# Recognition of an N-acetyltransferase by an antibody Fv

A lysine projected from a helix of the target, an N-acetyltransferase, and met an aspartate on the light chain of the starting antibody Fv. Elsewhere in the site lay strands with accessible backbone groups, several acidic side chains and a patch of aliphatic ones. All structures and binding effects described here were predicted, and none was measured.

Target sequence: MTIQYLEGKHRFYVPGLAGEPDVAEVTFQREGDNIGIIDHIYVNPNYRGQGIAEHLFELAVEKLKQEGRKIIPVCSYAKVQFERKTHLQHLLVKE

Starting Fv: VH: QVQLQQSGPRLVRPSQTLSLTCAISGDSSSSKIVLESWIRQSPSRGLEWLGRTFYVEQWINKYAVSVESRITVNPDTSRNQFTLQLNSVTPEDTALYYCARGVLGIRFQNYLEYWGQGTLVTVSS VL: QSALTQPASVSGSPGQSITISCTGTSSDLEGSNDVHWYQQHPDKAPKVLLYEVSKRPSGVSSRFSGSKSGNTASLTISGLQAEDQADYHCQSFESALISVFGGGTKLTVL

This is the structural model for those sequences.
Amino acid sequence: MTIQYLEGKHRFYVPGLAGEPDVAEVTFQREGDNIGIIDHIYVNPNYRGQGIAEHLFELAVEKLKQEGRKIIPVCSYAKVQFERKTHLQHLLVKE
Amino acid sequence: QVQLQQSGPRLVRPSQTLSLTCAISGDSSSSKIVLESWIRQSPSRGLEWLGRTFYVEQWINKYAVSVESRITVNPDTSRNQFTLQLNSVTPEDTALYYCARGVLGIRFQNYLEYWGQGTLVTVSS
Amino acid sequence: QSALTQPASVSGSPGQSITISCTGTSSDLEGSNDVHWYQQHPDKAPKVLLYEVSKRPSGVSSRFSGSKSGNTASLTISGLQAEDQADYHCQSFESALISVFGGGTKLTVL
């Protein structure tokens, strides 16, 4: 099965097989012209351990960066990713 | 130590606007995103988060869907206060109202660390 | 918007351990959402007890512990004491910094 990453208005996601729920998603919100909020990441337990959450996180970060936005990580996964990936911390809203 | 002190009326008539003020004293670091929130509590609904305001390059408001058409939370930085306005109240809005403060960020917990003393508001004709 | 479900009441005797559950609808808690727990004694404001599922603020006894599995978070209180008699509330986030509370659990120490 090929993992396919799709873009929505407020998310990136991995669709399920026809008629099945989505396998994974990252959701984000835009505030004004300059702020993005990464608020949720979910991966179906049967698909964990394949780097899906990390790739979704990277897609969301790159999208918000391309839009010129600073990022507020709200969910625990996103907070941990920014803590670990110090090269991305310049994208955070100033503490 | 941060302290939150509430003020406002305890009786409000139906269809009027409920207005409460939360005054903050103690240290409030400007390097943190401070979440200034309102919560209410009733026997039938328990704790119900109403909304919050916070500043990130601009003031941002987040409101519970159940009240979003009637609620406004306003900061007043010059007085170190924030207010709740809830329009068009009914007896269903009778509750114990709390203000609360948390912080947000990569290393900050987003729980409600400091709470006001509570204000019991009765909506009755 | 999804609600968090808690048992209305739980009881235990001094010295026992009890667990209070907090269950979301599908995927509310299963993903990366934080879960916080608050203790509330009568006529007092809630006080944070646990944050980020299992972390204790300074001054909170190690008798309080937390976990999350699937769509259920759990608060466990070991070595029950009379002072633990209180209401316990879970909190999580719906989206975009929108919070939701559970219905609360009244703990009676027998």
């Amino acid at each position: 099965m090929t993992i396919q990453y799709l873009e929505g208005k407020h998310r990136f996601y991995v669709p399920g097989l026809a008629g099945e729920p989505d396998v994974a998603e990252v959701t984000f919100q835009r505030e004004g012209d300059n702020i993005g909020i990464i608020d949720h990441i979910y991966v179906n337990p049967n698909y964990r351990g394949q780097g899906i959450a990390e790739h979704l996180f990277e897609l969301a970060v790159e999208k918000l960066k391309q839009e010129g936005r600073k990022i507020i990580p709200v969910c625990s996964y996103a907070k941990v990713q920014f803590e670990r990936k110090t090269h991305l911390q310049h994208l955070l809203v100033k503490e | 130590q941060v302290q939150l002190q509430q003020s406002g009326p305890r009786l409000v008539r139906p269809s009027q606007t409920l207005s409460l003020t939360c005054a903050i004293s103690g240290d409030s670091s400007s390097s943190k995103i401070v979440l200034e929130s309102w919560i209410r509590q009733s026997p039938s609904r328990g704790l119900e988060w109403l909304g919050r305001t916070f500043y990130v390059e601009q003031w941002i408001n987040k409101y519970a869907v159940s009240v979003e058409s009637r609620i406004t939370v306003n900061p007043d930085t010059s007085r170190n206060q924030f207010t709740l306005q809830l329009n068009s109240v009914t007896p269903e809005d009778t509750a114990l109202y709390y203000c609360a403060r948390g912080v947000l960020g990569i290393r900050f917990q987003n729980y409600l660390e400091y709470w006001g003393q509570g204000t019991l508001v009765t909506v009755s004709s | 918007q999804s609600a968090l479900t808690q048992p209305a009441s739980v009881s235990g005797s001094p010295g026992q351990s009890i667990t209070i559950s907090c269950t979301g609808t599908s995927s509310d808690l299963e993903g990366s959402n934080d879960v916080h727990w608050y203790q509330q004694h009568p006529d007092k404001a809630p006080k944070v007890l646990l944050y980020e599922v299992s972390k204790r603020p300074s001054g909170v006894s190690s008798r309080f512990s937390g976990s999350k599995s699937g769509n259920t978070a759990s608060l466990t209180i070991s070595g029950l004491q009379a002072e633990d008699q209180a209401d316990y509330h879970c909190q999580s986030f719906e989206s975009a910094l929108i919070s939701v509370f559970g219905g609360g659990t009244k703990l009676t120490v027998l």

The prefixes H: and L: mark the antibody's heavy and light chains, and unprefixed residues belong to the target. Numbering runs sequentially along each chain and follows no antibody scheme. Each step was compared with the parent sequence, meaning the best design up to that point.

## Step 1: L:A96G

The swap L:A96G in CDR-L3 was expected to enhance affinity. Alanine had rested against Q29 while its backbone hydrogen-bonded to D39. Glycine gave up the Q29 contact but kept the bond, and its neighbours found new partners: L:F93 met V74, L:S95 met D39, and L:L97 reached I37. Removing the methyl group probably let the loop settle closer to the target's strands. The variant became the parent sequence.

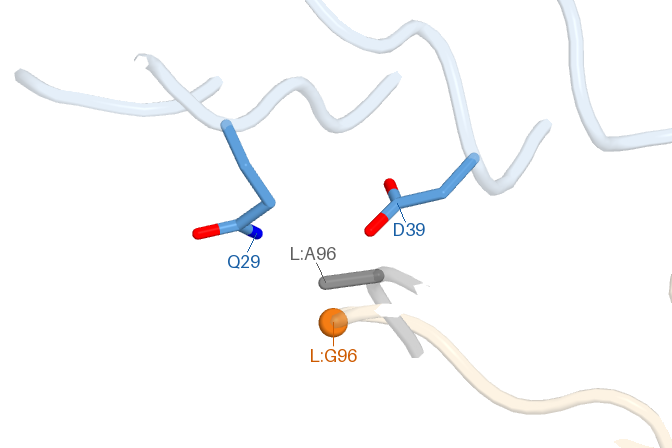
L:A96G near Q29 and D39, with the old side chain in gray, the new one in orange and target residues in blue. Only one of the repeated predictions is pictured each time, with dashes for its possible hydrogen bonds; the text follows the consensus of the predictions, so the two can differ.

## Step 2: H:S31Q

Introducing H:S31Q in CDR-H1 left predicted affinity about the same. Serine had only grazed K94, and the longer glutamine found no lasting partner, as might be expected at the rim of an interface. Elsewhere H:F54 met I72, L:S95 moved from D39 to Q29, and L:F93 left V74. The swap was not kept.

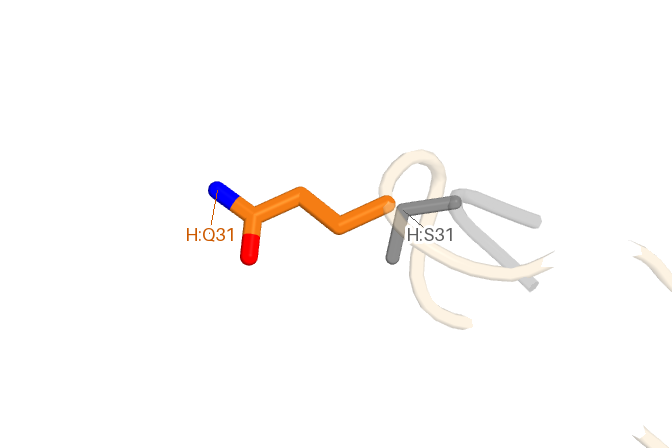
H:S31Q, with no target residue near enough to be drawn.

## Step 3: H:I106W and L:G31L

Together, H:I106W in CDR-H3 and L:G31L in CDR-L1 came out far behind in the prediction. H:I106 had nestled among P73, E83 and L92, with a backbone hydrogen bond to E95, while L:G31 had lain lightly against H40, I41 and Y42. The variant could not be placed reliably on the target. Both swaps added bulk where room may have been limited, but their effects could not be separated, and both were dropped.

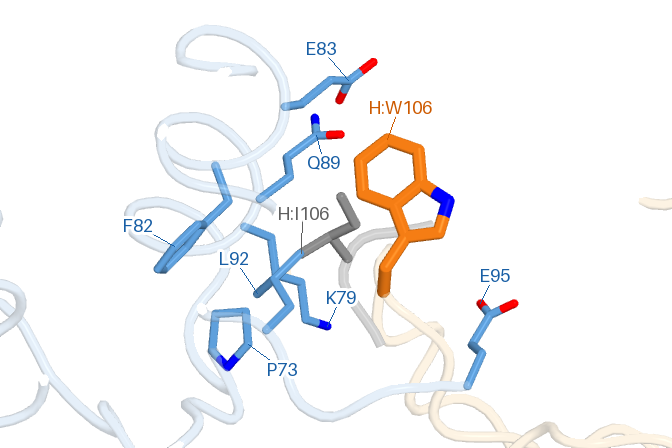
H:I106W among P73, K79, F82, E83, Q89, L92 and E95.

## Step 4: L:G96K

L:G96K was expected to reduce affinity sharply. Glycine's backbone had bonded to D39, whereas the lysine variant yielded no trustworthy binding geometry. A positive charge beside an aspartate can look attractive, but the side chain must also fit. With glycine ahead of both alanine and lysine, this position seemed to reward small size or backbone freedom, and glycine stayed.

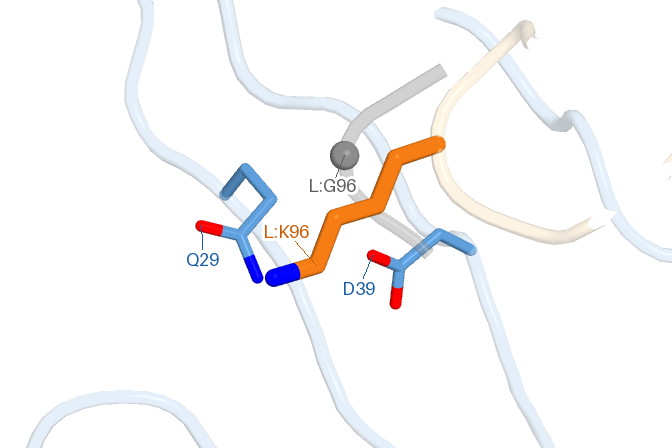
L:G96K beside Q29 and D39.

## Step 5: H:N110D

With H:N110D in CDR-H3, the design fell far behind in the prediction. Asparagine had made only marginal contact with V74 and K79, yet the similarly shaped aspartate left the bound arrangement uncertain. Those light contacts did not explain so large a loss. Possibly a carboxylate was costly to strip of water here, or was repelled by L:D34, which already paired with K79. Asparagine was retained.

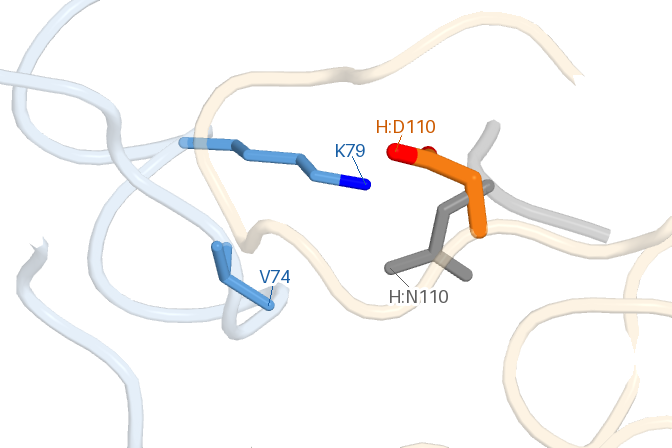
H:N110D laid onto the parent's pose, near V74 and K79.

## Step 6: H:R107K

The conservative CDR-H3 swap H:R107K made no appreciable difference to the prediction. Arginine had brushed E83, and lysine held no steady contact with the target. The charge was preserved and little contact was at stake, which plausibly accounted for the tie. The parent sequence kept its arginine.

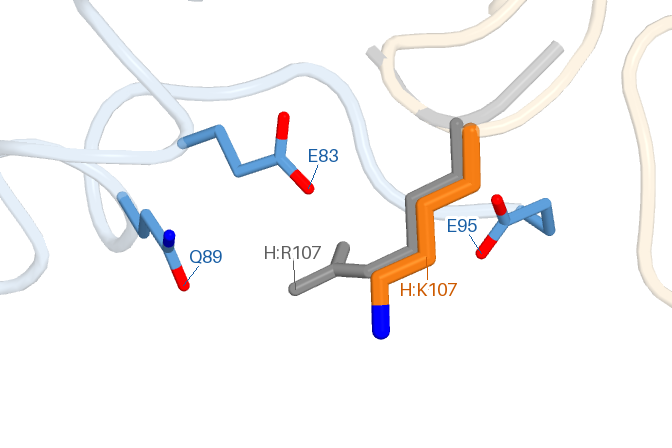
H:R107K with E83, Q89 and E95.

## Step 7: H:N110E and L:E30Q

A large drop in affinity was predicted for H:N110E combined with L:E30Q. In the parent sequence, H:N110 had sat close to V74 and K79, and L:E30 in CDR-L1 had leaned on Y42. No dependable complex emerged for the variant. The result echoed the earlier acid at H:110, although a contribution from L:E30Q could not be excluded. Neither swap went forward.

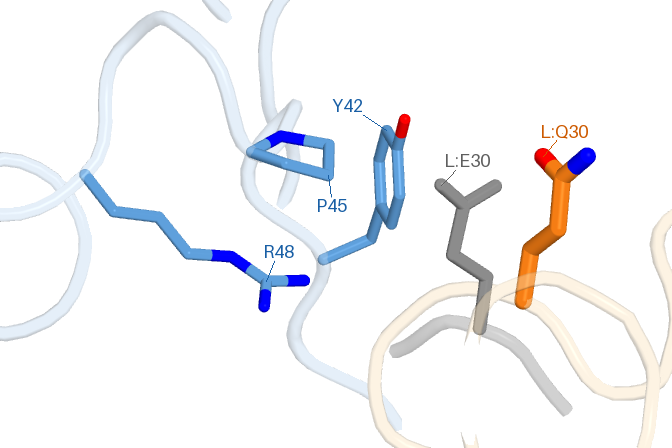
L:E30Q superimposed on the parent's pose, with Y42, P45 and R48.

## Step 8: H:V56Q and L:D28G

The pair H:V56Q and L:D28G came out far behind in the prediction and was discarded. H:V56 in CDR-H2 had made hydrophobic contact with I35 and V93, and L:D28 in CDR-L1 had lain against the target's H40. The variant's position on the target was unresolved. A polar amide may have suited the aliphatic patch poorly, and glycine may have loosened CDR-L1, but neither swap was tested alone.

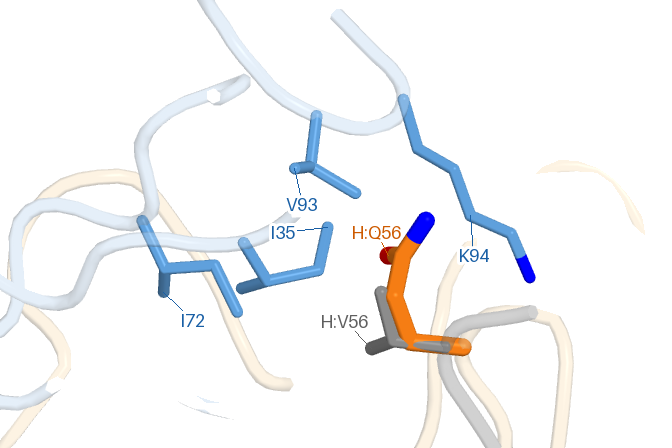
H:V56Q laid onto the parent's pose, beside I35, I72, V93 and K94.

## Step 9: L:L97I

L:L97I in CDR-L3 finished level with the parent sequence in the prediction. Leucine had fitted against I37 and V74, which its β-branched isomer only skimmed. L:S95 also lost D39, but L:S32 gained backbone hydrogen bonding to S76. Looser packing in one loop may have been offset by better bonding in another. Leucine remained.

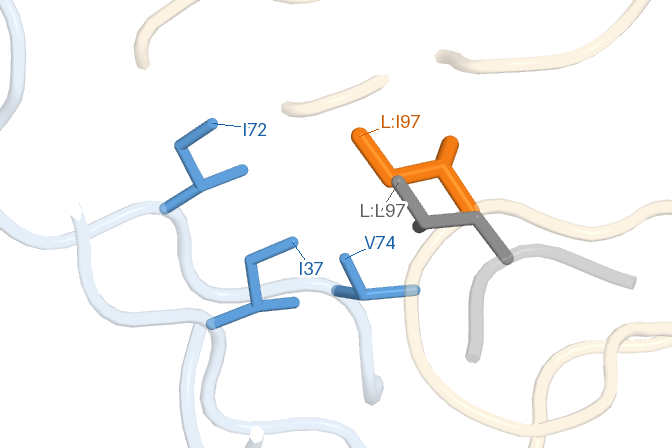
L:L97I next to I37, I72 and V74.

## Step 10: H:N110D and L:G31S

Combining H:N110D with L:G31S was expected to reduce affinity greatly. The asparagine had lightly touched V74 and K79, and the glycine had bordered the target strand from H40 to Y42. The variant had no credible docked structure. Because H:N110D alone had caused a large setback, this step showed little about serine at L:31 except that it offered no rescue. Both swaps were set aside.

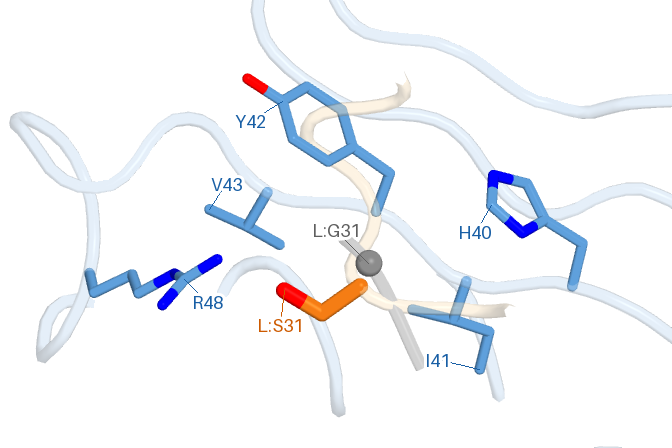
L:G31S overlaid on the parent's pose, with target residues H40, I41, Y42, V43 and R48.

## Step 11: L:D34R

The charge reversal L:D34R in CDR-L1 put the design far behind in the prediction. Aspartate had formed a salt bridge with K79, the helical lysine, and had accepted a hydrogen bond from the backbone of S76. With arginine, no binding mode could be assigned with confidence. Its long, positive side chain would face a like charge and could not accept that hydrogen bond, a likely reason for the loss. The swap was rejected.

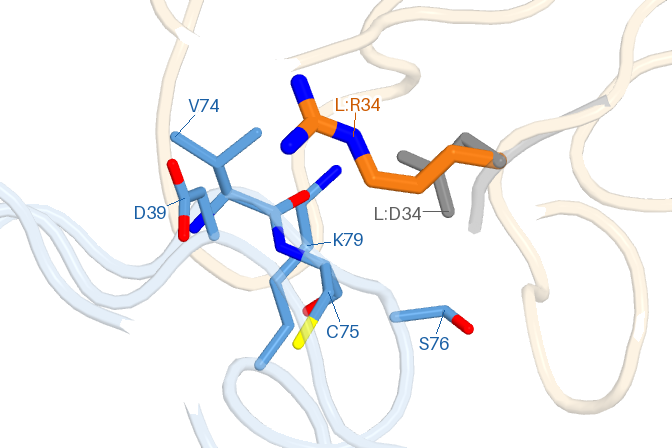
L:D34R placed on the parent's pose, among D39, V74, C75, S76 and K79.

## Step 12: L:D34N

L:D34N was likewise expected to reduce affinity by a wide margin. Asparagine lost both the K79 salt bridge and the S76 bond, turning instead to the backbone of V74. Although L:N33 gained contact with S76, L:S32 lost its hydrogen bonds to I41 and its packing against C75. Since even the neutral counterpart fared badly, the carboxylate appeared to help hold CDR-L1 in register with the target strand. Aspartate stayed.

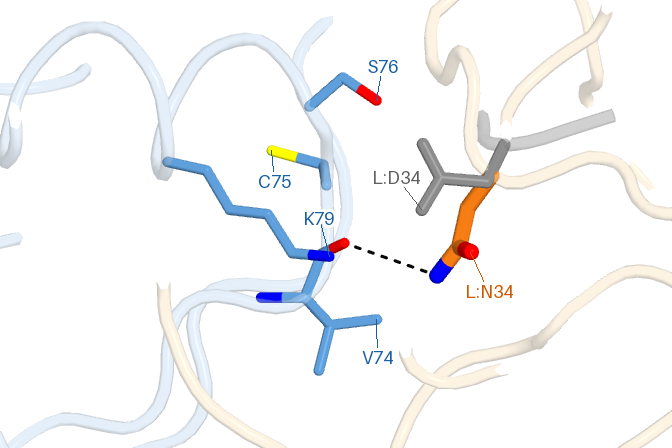
L:D34N with V74, C75, S76 and K79.

## Step 13: H:V103L and H:Q109P

The CDR-H3 swaps H:V103L and H:Q109P together came out ahead in the prediction. Neither valine nor leucine at H:103 held a steady target contact, and proline at H:109 merely brushed K79, as glutamine had. In the light chain, L:D34 gained a hydrogen bond to S76 and L:S95 lost contact with D39.

The benefit was therefore probably indirect. Proline restricts the backbone and may have favored the bound shape of the loop, while leucine may have improved packing within the antibody. Neither could be credited alone, and both entered the parent sequence.

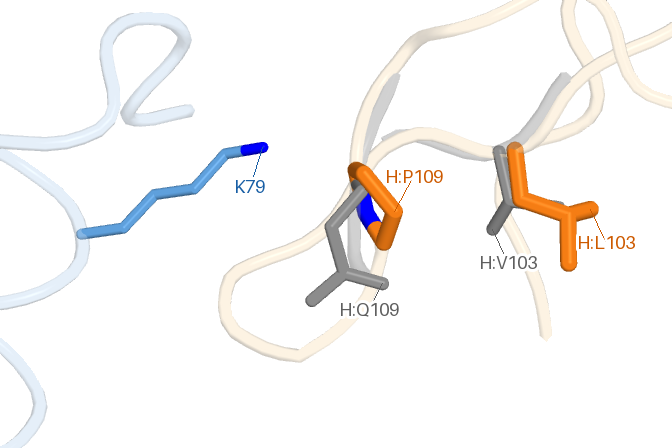
H:Q109P and H:V103L, shown with K79.

## Step 14: L:G31L and L:S32T

Lower affinity was predicted for the adjacent swaps L:G31L and L:S32T. Leucine pressed against I41, Y42 and R48, engaging the target more than glycine had. However, serine had hydrogen-bonded to the I41 backbone through both its own backbone and its hydroxyl, and had packed against I41 and C75, whereas threonine only grazed S76. L:N33 gained a backbone bond to S76, and L:D34 exchanged an S76 bond for contact with C75.

The added packing apparently did not repay the lost pairing with the strand. Either larger side chain could have displaced the loop, and neither was kept.

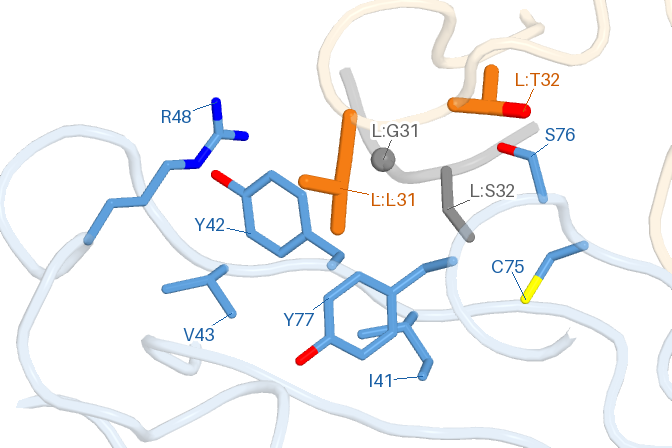
L:G31L and L:S32T near I41, Y42, R48, C75 and S76.

## Step 15: L:E30G

Predicted affinity was essentially unchanged by L:E30G. Glutamate had lain against Y42 and hydrogen-bonded to it, while glycine made only a glancing contact with the target's H40. L:F93 also lost V74. The Y42 interaction thus seemed dispensable, perhaps because water competes well for exposed polar groups. The parent sequence stood.

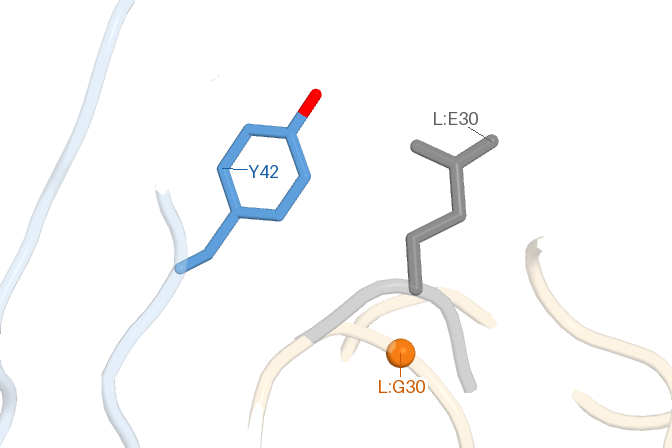
L:E30G beside Y42.

## Step 16: L:D28I

L:D28I in CDR-L1 was expected to enhance affinity. The aspartate no longer had a steady target contact in this parent sequence, and isoleucine made none either. Elsewhere L:E52 came against S76, and L:F93 left V74. These shifts did not clearly explain the gain, which may have reflected a change in loop conformation or the removal of a negative charge. The swap was carried forward.

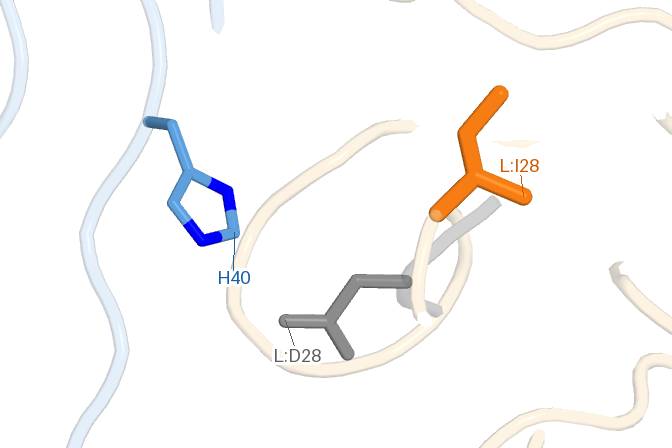
L:D28I near the target's H40.

## Step 17: H:R107K

Tried in the updated parent sequence, H:R107K again came out about even in the prediction. This time arginine had formed a salt bridge with E83, which lysine scarcely reached, and L:D34 gained packing against S76. The tie suggested that the bridge added little beyond what a nearby positive charge supplied. Arginine was retained.

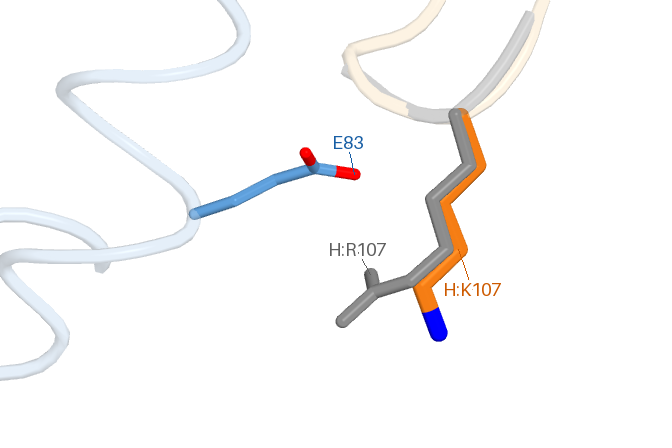
H:R107K beside E83.

## The resulting Fv

The best design overall arose in step 16 and carried L:A96G, H:V103L, H:Q109P and L:D28I. It came out far ahead of the starting Fv in the prediction, and its interface was modelled with confidence.

Final Fv: VH: QVQLQQSGPRLVRPSQTLSLTCAISGDSSSSKIVLESWIRQSPSRGLEWLGRTFYVEQWINKYAVSVESRITVNPDTSRNQFTLQLNSVTPEDTALYYCARGLLGIRFPNYLEYWGQGTLVTVSS VL: QSALTQPASVSGSPGQSITISCTGTSSILEGSNDVHWYQQHPDKAPKVLLYEVSKRPSGVSSRFSGSKSGNTASLTISGLQAEDQADYHCQSFESGLISVFGGGTKLTVL

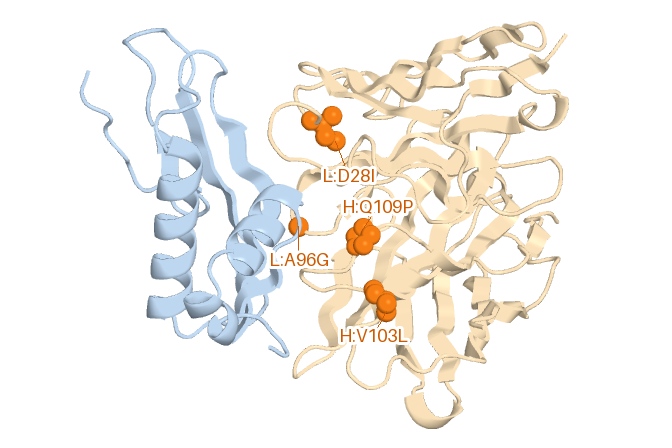
The whole final complex, with the target in pale blue, the Fv in pale orange and the side chains that differ from the start as orange spheres.

## What the target asked of a binder

In the light chain, the predictions favored a precise polar fit. Aspartate at L:34 had the clearest support. It bonded to S76 and, in earlier models, paired with K79, although that bridge was not among the final contacts. Serine at L:32 engaged the I41 backbone, flanked by glycine at L:31 and by L:N33, which bonded to the target's H40. In CDR-L3, glycine was preferred at L:96 beside D39, and either leucine or isoleucine served at L:97 near V74.

The heavy chain supplied much of the hydrophobic contact: H:I33, H:F54 and H:V56 covered the patch formed by I35, I72 and V93, and H:I106 lay against P73, E83 and L92. Positive side chains at H:62 and H:107 met E31 and E83, respectively. Apart from H:107, these roles rested on modelled contacts or paired swaps and were less firmly established.

The predictions disfavored neutralizing or reversing the charge at L:34, placing an acid at H:110, and putting lysine at L:96. Paired swaps also cautioned against more bulk at L:31, L:32 or H:106 and a polar residue at H:56. The predicted gains came from residues with little or no side-chain contact with the target, so the favored approach was to preserve the anchoring residues and adjust the loops that presented them.